Side-chain changes in an antibody Fv modelled against an acyl carrier protein

The target is an acyl carrier protein from Actinomycetes, its residues written without a prefix: MTIDDLRRILTECAGEDESVDLGGDILDTPFTELGYDSLALMETAARIEQEFGVAIPDDEFAELATPRAVLAAVSTAVSAAA

The starting Fv, with heavy (H:) and light (L:) chains each numbered sequentially: VH: EVKLVESGGGLVQPGGSLRLSCATSGFTFSDYLMAWVRQPPGKALEWLAFIDNKKYDYTTDYSASVKGRFTISRDNSQSILYLQMNTLRAEDSATYYCARLNYEGLPLDYWGQGTLVTVSA VL: QVLMTQTPLSLPVSLGDQASISCRSSQSPVYNGGGNLFEWYLQKPGQSPKLLIYKVSNRASGVPDRFSGSGSGTDFTLKISRVEAEDLGVYYCFQIYLSKWTFGGGTKLEIK

Backbone model:
Amino acid sequence: MTIDDLRRILTECAGEDESVDLGGDILDTPFTELGYDSLALMETAARIEQEFGVAIPDDEFAELATPRAVLAAVSTAVSAAA
Amino acid sequence: EVKLVESGGGLVQPGGSLRLSCATSGFTFSDYLMAWVRQPPGKALEWLAFIDNKKYDYTTDYSASVKGRFTISRDNSQSILYLQMNTLRAEDSATYYCARLNYEGLPLDYWGQGTLVTVSA
Amino acid sequence: QVLMTQTPLSLPVSLGDQASISCRSSQSPVYNGGGNLFEWYLQKPGQSPKLLIYKVSNRASGVPDRFSGSGSGTDFTLKISRVEAEDLGVYYCFQIYLSKWTFGGGTKLEIK
């Protein structure tokens, strides 16, 4: 999973009533500063599981504060499944 | 043991206000997402409002049916969830439940017993 | 707006029968796997709702294995392989999708 994959998924999971700006370098920006709540992030986790075939426990995913942390966790989970 | 107990329901006139409380115990309240759901007599469940946990600064969201009239809030030092209901209408008559969301799939895993609100002229 | 339509509205059964309850979303997901934050609740007479199934097919703690959930997209199903008296009540589906939170209208499981 690349940062561009994650940016696309985050945009799709943001909901109709939210305007979020994911342009530029977001790797180390906390999801709370990007305007995401627990609902949007749990939908993001479900989307990642479906698209990339990885299962990160929801309570562990909830602890990932930044896009960089999510990318690393997904990379680790993909490598373990291989 | 997780416990949720609603209170503050009663009879109120249209246009009136009421504050519901949900006393919680048996878990670290500030770590959990909380919601209000209502059920008019003999009708289906309706989600009303959500409040996030400490990590997400307790952000809130509302259903369109109550947005602008109801306010969800929490007192994390006392472990109490609130619903402030303003500009009440007859269609707001229902049993009101508080519920806790679990992180795994965001289910409403524990519910209170409900408190009845009746809005009548 | 999104509607969650449950069928049937009432399901009369004999004890020991298999039962099947359907829930259909009025809106197709805009991406694969959308709508899979999907749950089933049972509300027994005079009680609060209780969680049965979450994430489409996972049984909540203490829920017997005679309950199973399935589905994707717009169509979801709850099956009960052998109905017992404690299973009677109203079943609600529930979905979280794109910040929308929707209960179905309910299905009453009752004795024939």
């Amino acid at each position: 999973m690349t940062i561009d994959d994650l940016r696309r998924i985050l945009t799709e999971c943001a909901g109709e009533d939210e305007s979020v700006d994911l342009g530029g370098d977001i790797l180390d920006t906390p999801f709370t500063e990007l305007g995401y709540d627990s609902l949007a992030l749990m939908e993001t986790a479900a989307r990642i599981e479906q698209e990339f075939g990885v299962a990160i426990p929801d309570d562990e995913f909830a602890e990932l504060a930044t896009p960089r942390a999510v990318l690393a966790a997904v990379s680790t989970a993909v490598s373990a499944a291989a | 043991e997780v416990k949720l107990v609603e209170s503050g329901g009663g009879l109120v006139q249209p246009g009136g206000s009421l504050r519901l409380s949900c006393a919680t115990s048996g878990f670290t309240f500030s770590d959990y997402l909380m919601a209000w759901v209502r059920q008019p007599p003999g009708k289906a469940l309706e989600w009303l409002a959500f409040i996030d946990n400490k990590k997400y600064d307790y952000t809130t969201d509302y259903s369109a049916s109550v947005k602008g009239r109801f306010t969800i809030s929490r007192d994390n030092s006392q472990s109490i969830l609130y619903l402030q209901m303003n500009t009440l209408r007859a269609e707001d008559s229902a049993t009101y439940y508080c519920a806790r969301l679990n992180y795994e799939g965001l289910p409403l895993d524990y519910w209170g017993q409900g408190t009845l609100v009746t809005v009548s002229a | 707006q999104v509607l969650m339509t449950q069928t049937p509205l009432s399901l009369p059964v004999s004890l020991g029968d298999q039962a099947s309850i359907s829930c259909r979303s009025s809106q197709s997901p805009v991406y694969n796997g959308g709508g899979n934050l999907f749950e089933w609740y049972l509300q027994k007479p005079g009680q609060s709702p209780k969680l049965l199934i979450y994430k489409v097919s996972n049984r909540a703690s203490g829920v017997p294995d005679r309950f199973s959930g399935s589905g994707s997209g717009t169509d979801f199903t709850l099956k009960i392989s052998r109905v017992e008296a404690e299973d009677l009540g109203v079943y609600y589906c529930f979905q979280i999708y794109l910040s929308k939170w929707t209960f179905g209208g309910g299905t009453k499981l009752e004795i024939k």

Every structure and every outcome described here is a computational prediction, and none is a measurement.

The first design is H:p.Phe50Tyr + H:p.Lys55Arg, both in CDR-H2. H:Phe50 rests against Leu39, and H:Lys55 hydrogen-bonds to the backbone of Ala62. The pair scores above the starting design and is carried forward. H:Tyr50 keeps Leu39 and adds a hydrogen bond to Asp37, while H:Arg55 keeps the backbone bond and forms a salt bridge with Glu63. Each seems to preserve an old contact while finding an acidic partner, so either could explain the gain, which comes despite a lost salt bridge between L:Lys55 and Asp58.

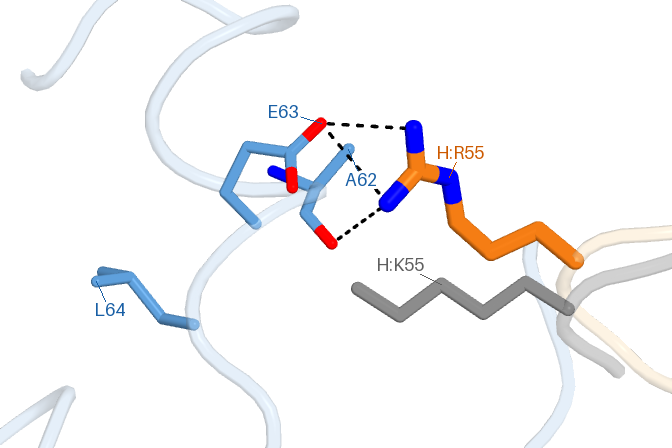
H:p.Lys55Arg beside Ala62, Glu63 and Leu64, with the old side chain gray, the new one orange and target residues blue. Each close-up shows one of several predicted models, with close polar atoms joined by dashes; only those that persist from model to model count as bonds in the text.

Next comes H:p.Leu33Met + L:p.Tyr31Arg. In CDR-H1, H:Leu33 lies against Leu39; in CDR-L1, L:Tyr31 only grazes Ala46. This design scores far below the best design so far and is dropped. The methionine meets Ser38 instead, the arginine merely brushes Glu12 and Arg47, and L:Leu98 loses Cys13. Giving up hydrophobic contact with Leu39 may be costly, as may bringing a positive charge near Arg47.

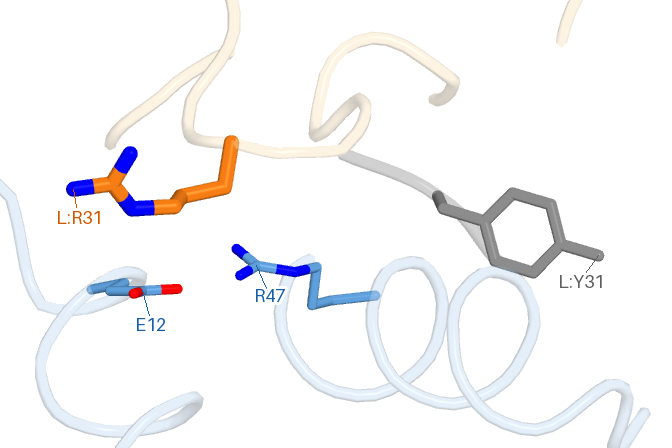
L:p.Tyr31Arg with Glu12 and Arg47, the old binder laid onto the new pose.

In H:p.Tyr56Arg + L:p.Leu98Phe, the CDR-H2 tyrosine being replaced covers Thr32, Asp37, Ser38 and Leu41. The CDR-L3 leucine touches Cys13 and bonds to Glu43 through its backbone. The changes are expected to reduce affinity and are not kept. H:Arg56 retains Thr32 and Leu41 but leaves Asp37 and Ser38, bonding to the backbone of Ala62 and Leu64. L:Phe98 touches Cys13 and Glu43 without the hydrogen bond. Either loss could matter; a slender arginine is probably a poor substitute for a flat ring here.

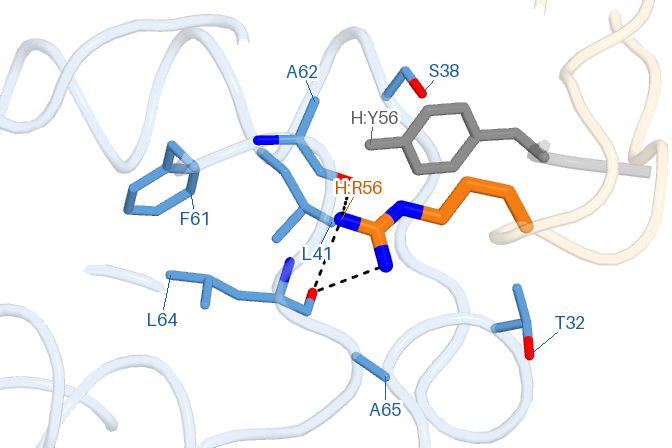
H:p.Tyr56Arg among Thr32, Ser38, Leu41, Ala62 and Leu64.

H:p.Leu101Arg + L:p.Val56Ala alters a CDR-H3 leucine that just reaches Leu39 and a CDR-L2 valine with no lasting target contact. The result scores above the best design so far and takes its place. H:Arg101 sits more fully against Leu39, perhaps using the hydrocarbon part of its side chain, and L:Ala56 remains off the interface. Positive charge may also suit this acidic target, but no new salt bridge appears, and the contacts explain the gain only in part.

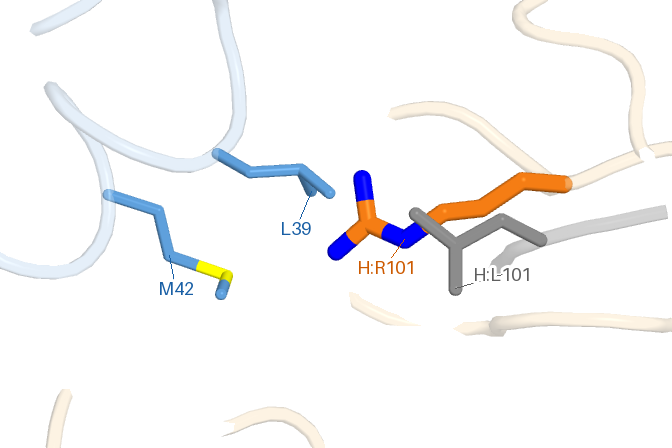
H:p.Leu101Arg beside Leu39 and Met42.

Two tyrosines are replaced in H:p.Tyr50Gly + L:p.Tyr97Leu. H:Tyr50 bonds to Asp37 and lies against Leu39, whereas L:Tyr97, in CDR-L3, skims Glu43. Predicted affinity falls sharply, and both tyrosines stay. Glycine makes no stable contact, L:Leu97 still skims Glu43, and the framework salt bridge from H:Lys67 to Asp17 disappears. Removing both ring and hydroxyl at H:50 is the likeliest cause, though the light-chain change may contribute.

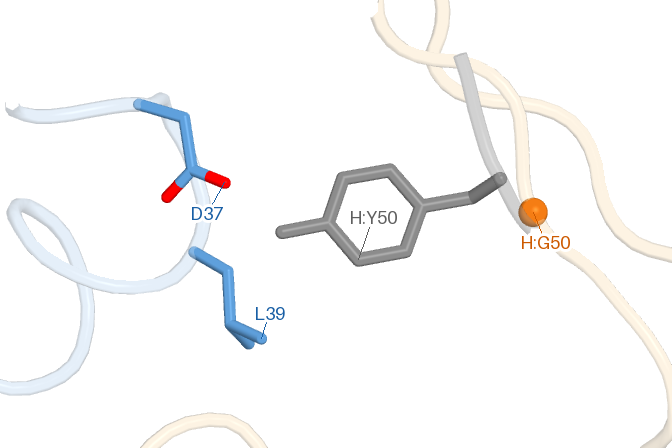
H:p.Tyr50Gly with Asp37 and Leu39.

L:p.Leu37Lys + L:p.Tyr97Gly takes away a CDR-L1 leucine that contacts Met42, along with the same tyrosine at the edge of Glu43. It scores far below the best design so far and is discarded. The model cannot place this Fv on the target reliably, so there are no new contacts to read. A charge may be unwelcome against the hydrophobic Met42, and losing the tyrosine may leave CDR-L3 poorly supported.

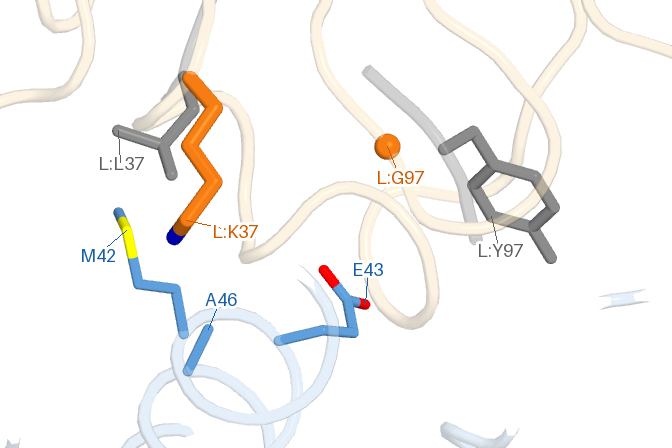
L:p.Leu37Lys + L:p.Tyr97Gly with Met42, Glu43 and Ala46.

For H:p.Tyr56Asn + L:p.Tyr31Ile, the contacts at stake are those of H:Tyr56 with Asp37, Ser38 and Leu41, and of L:Tyr31, now with Glu49. These changes are expected to reduce affinity greatly and are set aside. Asparagine stays by Asp37 and bonds to the Ser38 backbone, but no longer reaches Leu41. Isoleucine makes only glancing contact with Glu12, Glu43 and Arg47. The added hydrogen bond apparently cannot make up for two lost aromatic surfaces.

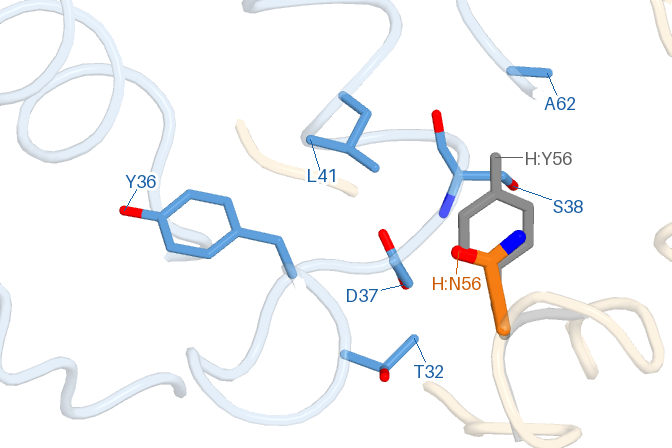
H:p.Tyr56Asn among Thr32, Asp37, Ser38 and Leu41.

Both changes in H:p.Tyr103Asn + H:p.Leu106Ile fall in CDR-H3, where H:Tyr103 leans on Asp59 and H:Leu106 has no persistent target contact. The combination is expected to enhance affinity and becomes the best design so far. H:Asn103 hydrogen-bonds to Ser38 and touches Met42, while H:Ile106 stays clear of the target. Elsewhere H:Glu104 gains Ala62, and L:Asn36 meets Ala46 and bonds to Glu49, which L:Tyr31 lets go. The small amide plausibly fits beside Ser38 better than a ring, although the isoleucine could help by shaping the loop.

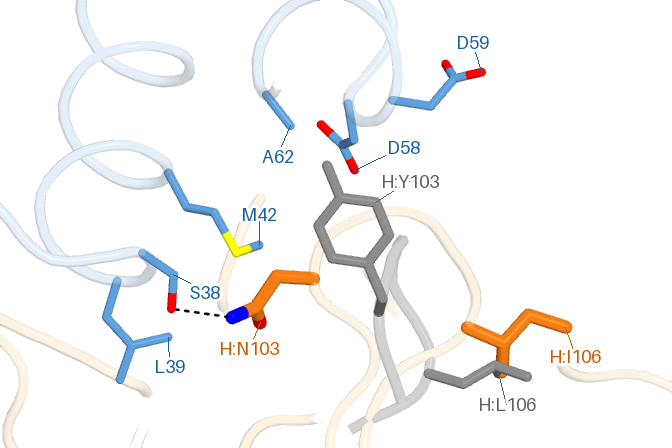
H:p.Tyr103Asn + H:p.Leu106Ile with Ser38, Leu39, Met42 and Asp59.

H:p.Tyr56Phe + L:p.Ser99Leu removes the hydroxyl from the ring covering Thr32, Asp37, Ser38 and Leu41, and replaces a CDR-L3 serine whose backbone bonds to Glu43. The design scores below the best design so far and goes no further. Phenylalanine keeps all those neighbours and adds Tyr36; leucine keeps the backbone bond and adds Gly15, Leu39 and Ala40. However, L:Asn36 loses its bond to Glu49 and L:Ile96 loses Leu39. The local contacts do not explain the decline, though the bulkier leucine may nudge the light chain out of position.

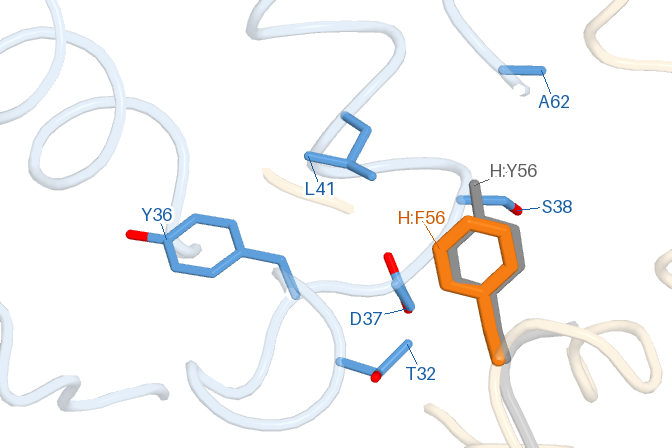
H:p.Tyr56Phe among Thr32, Tyr36, Asp37, Ser38 and Leu41.

H:p.Asp52Ile + H:p.Thr59Ile makes two changes in CDR-H2. H:Asp52 hydrogen-bonds to both the side chain and the backbone of Ser38, while sitting close to the like-charged Asp37, which H:Thr59 lightly touches. A large drop in predicted affinity rules the pair out. No dependable binding arrangement emerges. An isoleucine side chain cannot accept hydrogen bonds, and those to Ser38 may be worth more than relief from the charge repulsion.

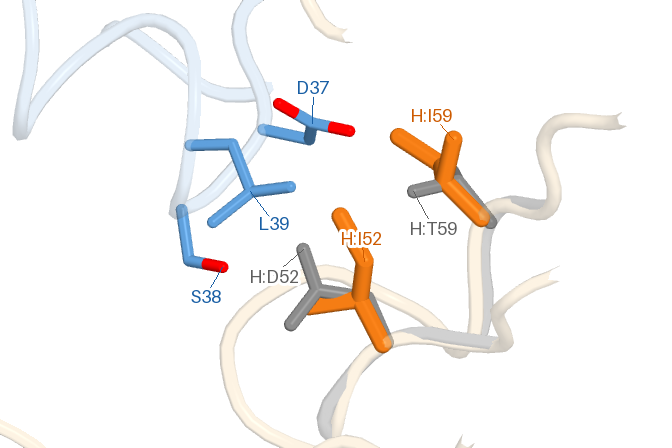
H:p.Asp52Ile + H:p.Thr59Ile with Asp37, Ser38 and Leu39, the variant laid onto the earlier design's pose.

H:p.Asp52Gln + L:p.Leu98Phe replaces that same partner of Ser38, together with the leucine that touches Cys13 and bonds to Glu43. It scores far below the best design so far, which stands. Again the model settles on no trustworthy complex. L:Phe98 allowed one in an earlier design, so suspicion falls mainly on H:Gln52. Glutamine can hydrogen-bond, but it is longer and neutral, suggesting that Ser38 favors the short reach and carboxylate of aspartate.

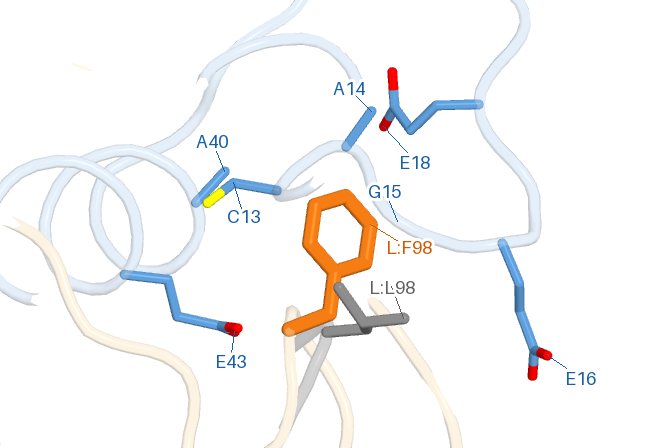
L:p.Leu98Phe with Cys13, Gly15, Ala40 and Glu43, the variant laid onto the earlier design's pose.

In L:p.Gly34Ser + L:p.Lys100Gln, the CDR-L1 glycine has no regular target contact, and the CDR-L3 lysine forms a salt bridge with Asp17. The pair is expected to reduce affinity and is not adopted. L:Ser34 gains a hydrogen bond to Glu49, but L:Gln100 leaves the target, and H:Lys67 also loses its bridge to Asp17. The ion pairs at this loop probably outweigh the new bond.

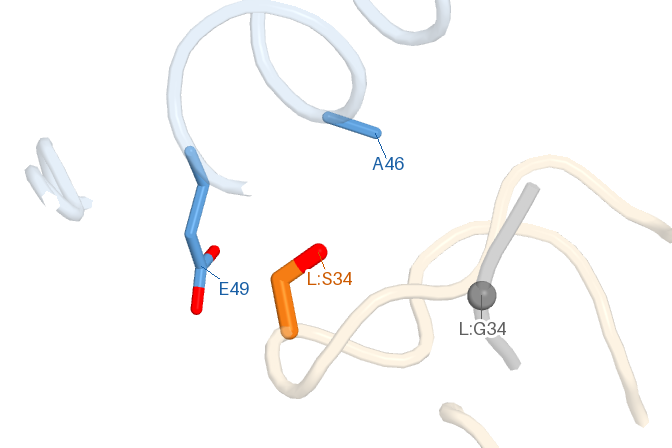
L:p.Gly34Ser with Ala46 and Glu49, the old binder laid onto the new pose.

H:p.Tyr56Thr + H:p.Asn103Arg exchanges the ring spanning Thr32, Asp37, Ser38 and Leu41, and the amide that bonds to Ser38 and touches Met42. This design scores below the best design so far, so neither change is retained. Threonine reaches only Asp37, arginine has just marginal contact with Asp58 and Glu63, and H:Glu104 loses Asp59 and Ala62. One replacement looks too short and the other too long, and both abandon Ser38.

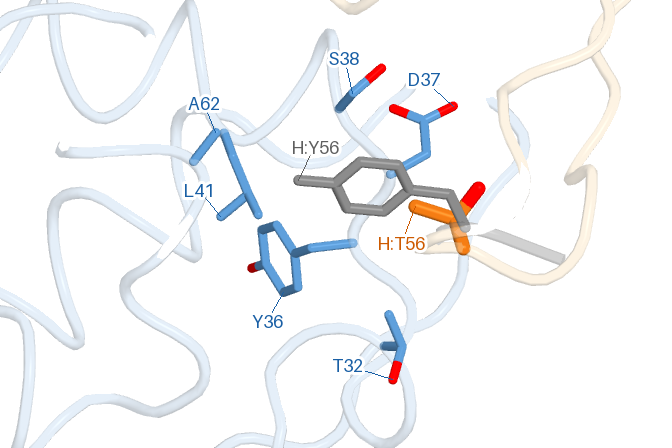
H:p.Tyr56Thr among Thr32, Asp37, Ser38 and Leu41.

With H:p.Tyr50Glu + H:p.Arg55Leu, the residues replaced are the tyrosine engaging Asp37 and Leu39 and the arginine engaging Ala62 and Glu63. Affinity is expected to fall steeply, and the design is abandoned. H:Glu50 still touches Leu39 but puts a negative charge beside Asp37. H:Leu55 only brushes Thr32, and H:Asn103 loses Ser38 and Met42. Turning a hydrogen bond into a repulsion while removing a salt bridge probably accounts for the loss.

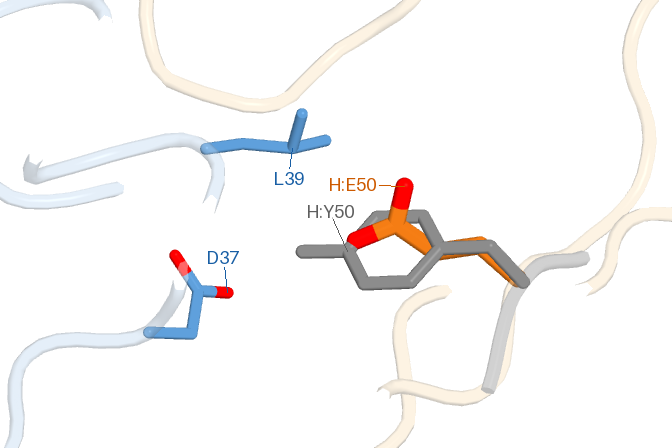
H:p.Tyr50Glu beside Asp37 and Leu39.

H:p.Tyr50His + L:p.Lys100Arg swaps the tyrosine that bonds to Asp37 and touches Leu39, and the lysine paired with Asp17. Against the best design so far it scores far lower, and it is not kept. Histidine holds Leu39 but misses Asp37, presumably because it is shorter. Arginine, despite its charge, makes no lasting contact, and H:Asn103 loses Met42. Both chemically similar replacements thus forfeit an acidic partner, and either may be responsible.

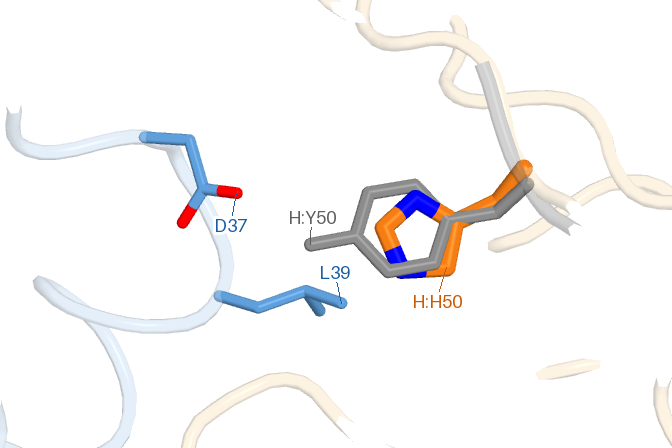
H:p.Tyr50His beside Asp37 and Leu39.

The best design overall carries H:p.Phe50Tyr + H:p.Lys55Arg + H:p.Leu101Arg + H:p.Tyr103Asn + H:p.Leu106Ile + L:p.Val56Ala. It scores far above the start, and its interface is predicted with confidence.

Its sequence is: VH: EVKLVESGGGLVQPGGSLRLSCATSGFTFSDYLMAWVRQPPGKALEWLAYIDNKRYDYTTDYSASVKGRFTISRDNSQSILYLQMNTLRAEDSATYYCARRNNEGIPLDYWGQGTLVTVSA VL: QVLMTQTPLSLPVSLGDQASISCRSSQSPVYNGGGNLFEWYLQKPGQSPKLLIYKASNRASGVPDRFSGSGSGTDFTLKISRVEAEDLGVYYCFQIYLSKWTFGGGTKLEIK

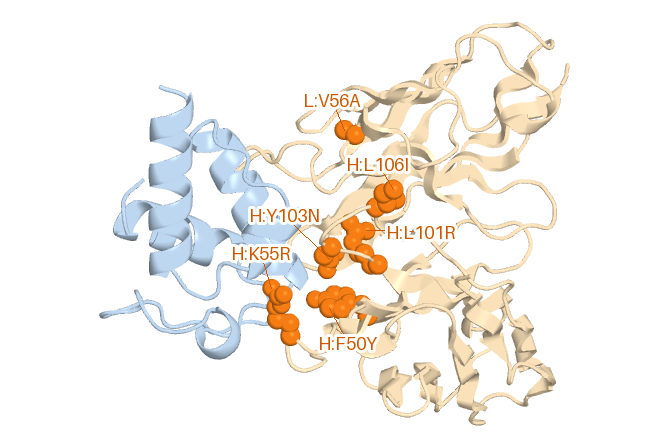
The whole final complex, with the target pale blue, the binder pale orange and side chains that differ from the start as orange spheres.

The predictions favor a binder built around the target's Asp37, Ser38 and Leu39, though paired changes make each position's contribution an inference. Asp37 is best served by tyrosine at H:50, long enough to donate a hydrogen bond while its ring meets Leu39. Ser38 suits short polar partners, aspartate at H:52 and asparagine at H:103, with tyrosine at H:56 spreading over the patch from Thr32 to Leu41. Leu39 and Met42 take hydrophobic side chains: H:Leu33, L:Ile96 and L:Trp101 on the former, L:Leu37 on the latter.

Around this centre, the models favor positive charges that actually reach an acid: H:Arg55 to Glu63, L:Lys55 to Asp58, and L:Lys100 and H:Lys67 to Asp17. They also favor keeping the backbone bonds from L:Leu98 and L:Ser99 to Glu43, and the tyrosines at L:31 and L:97. They argue against shrinking the rings at H:50 and H:56, adding an acid beside Asp37 or a charge against Met42, and replacing H:Asp52 merely because it sits near another aspartate.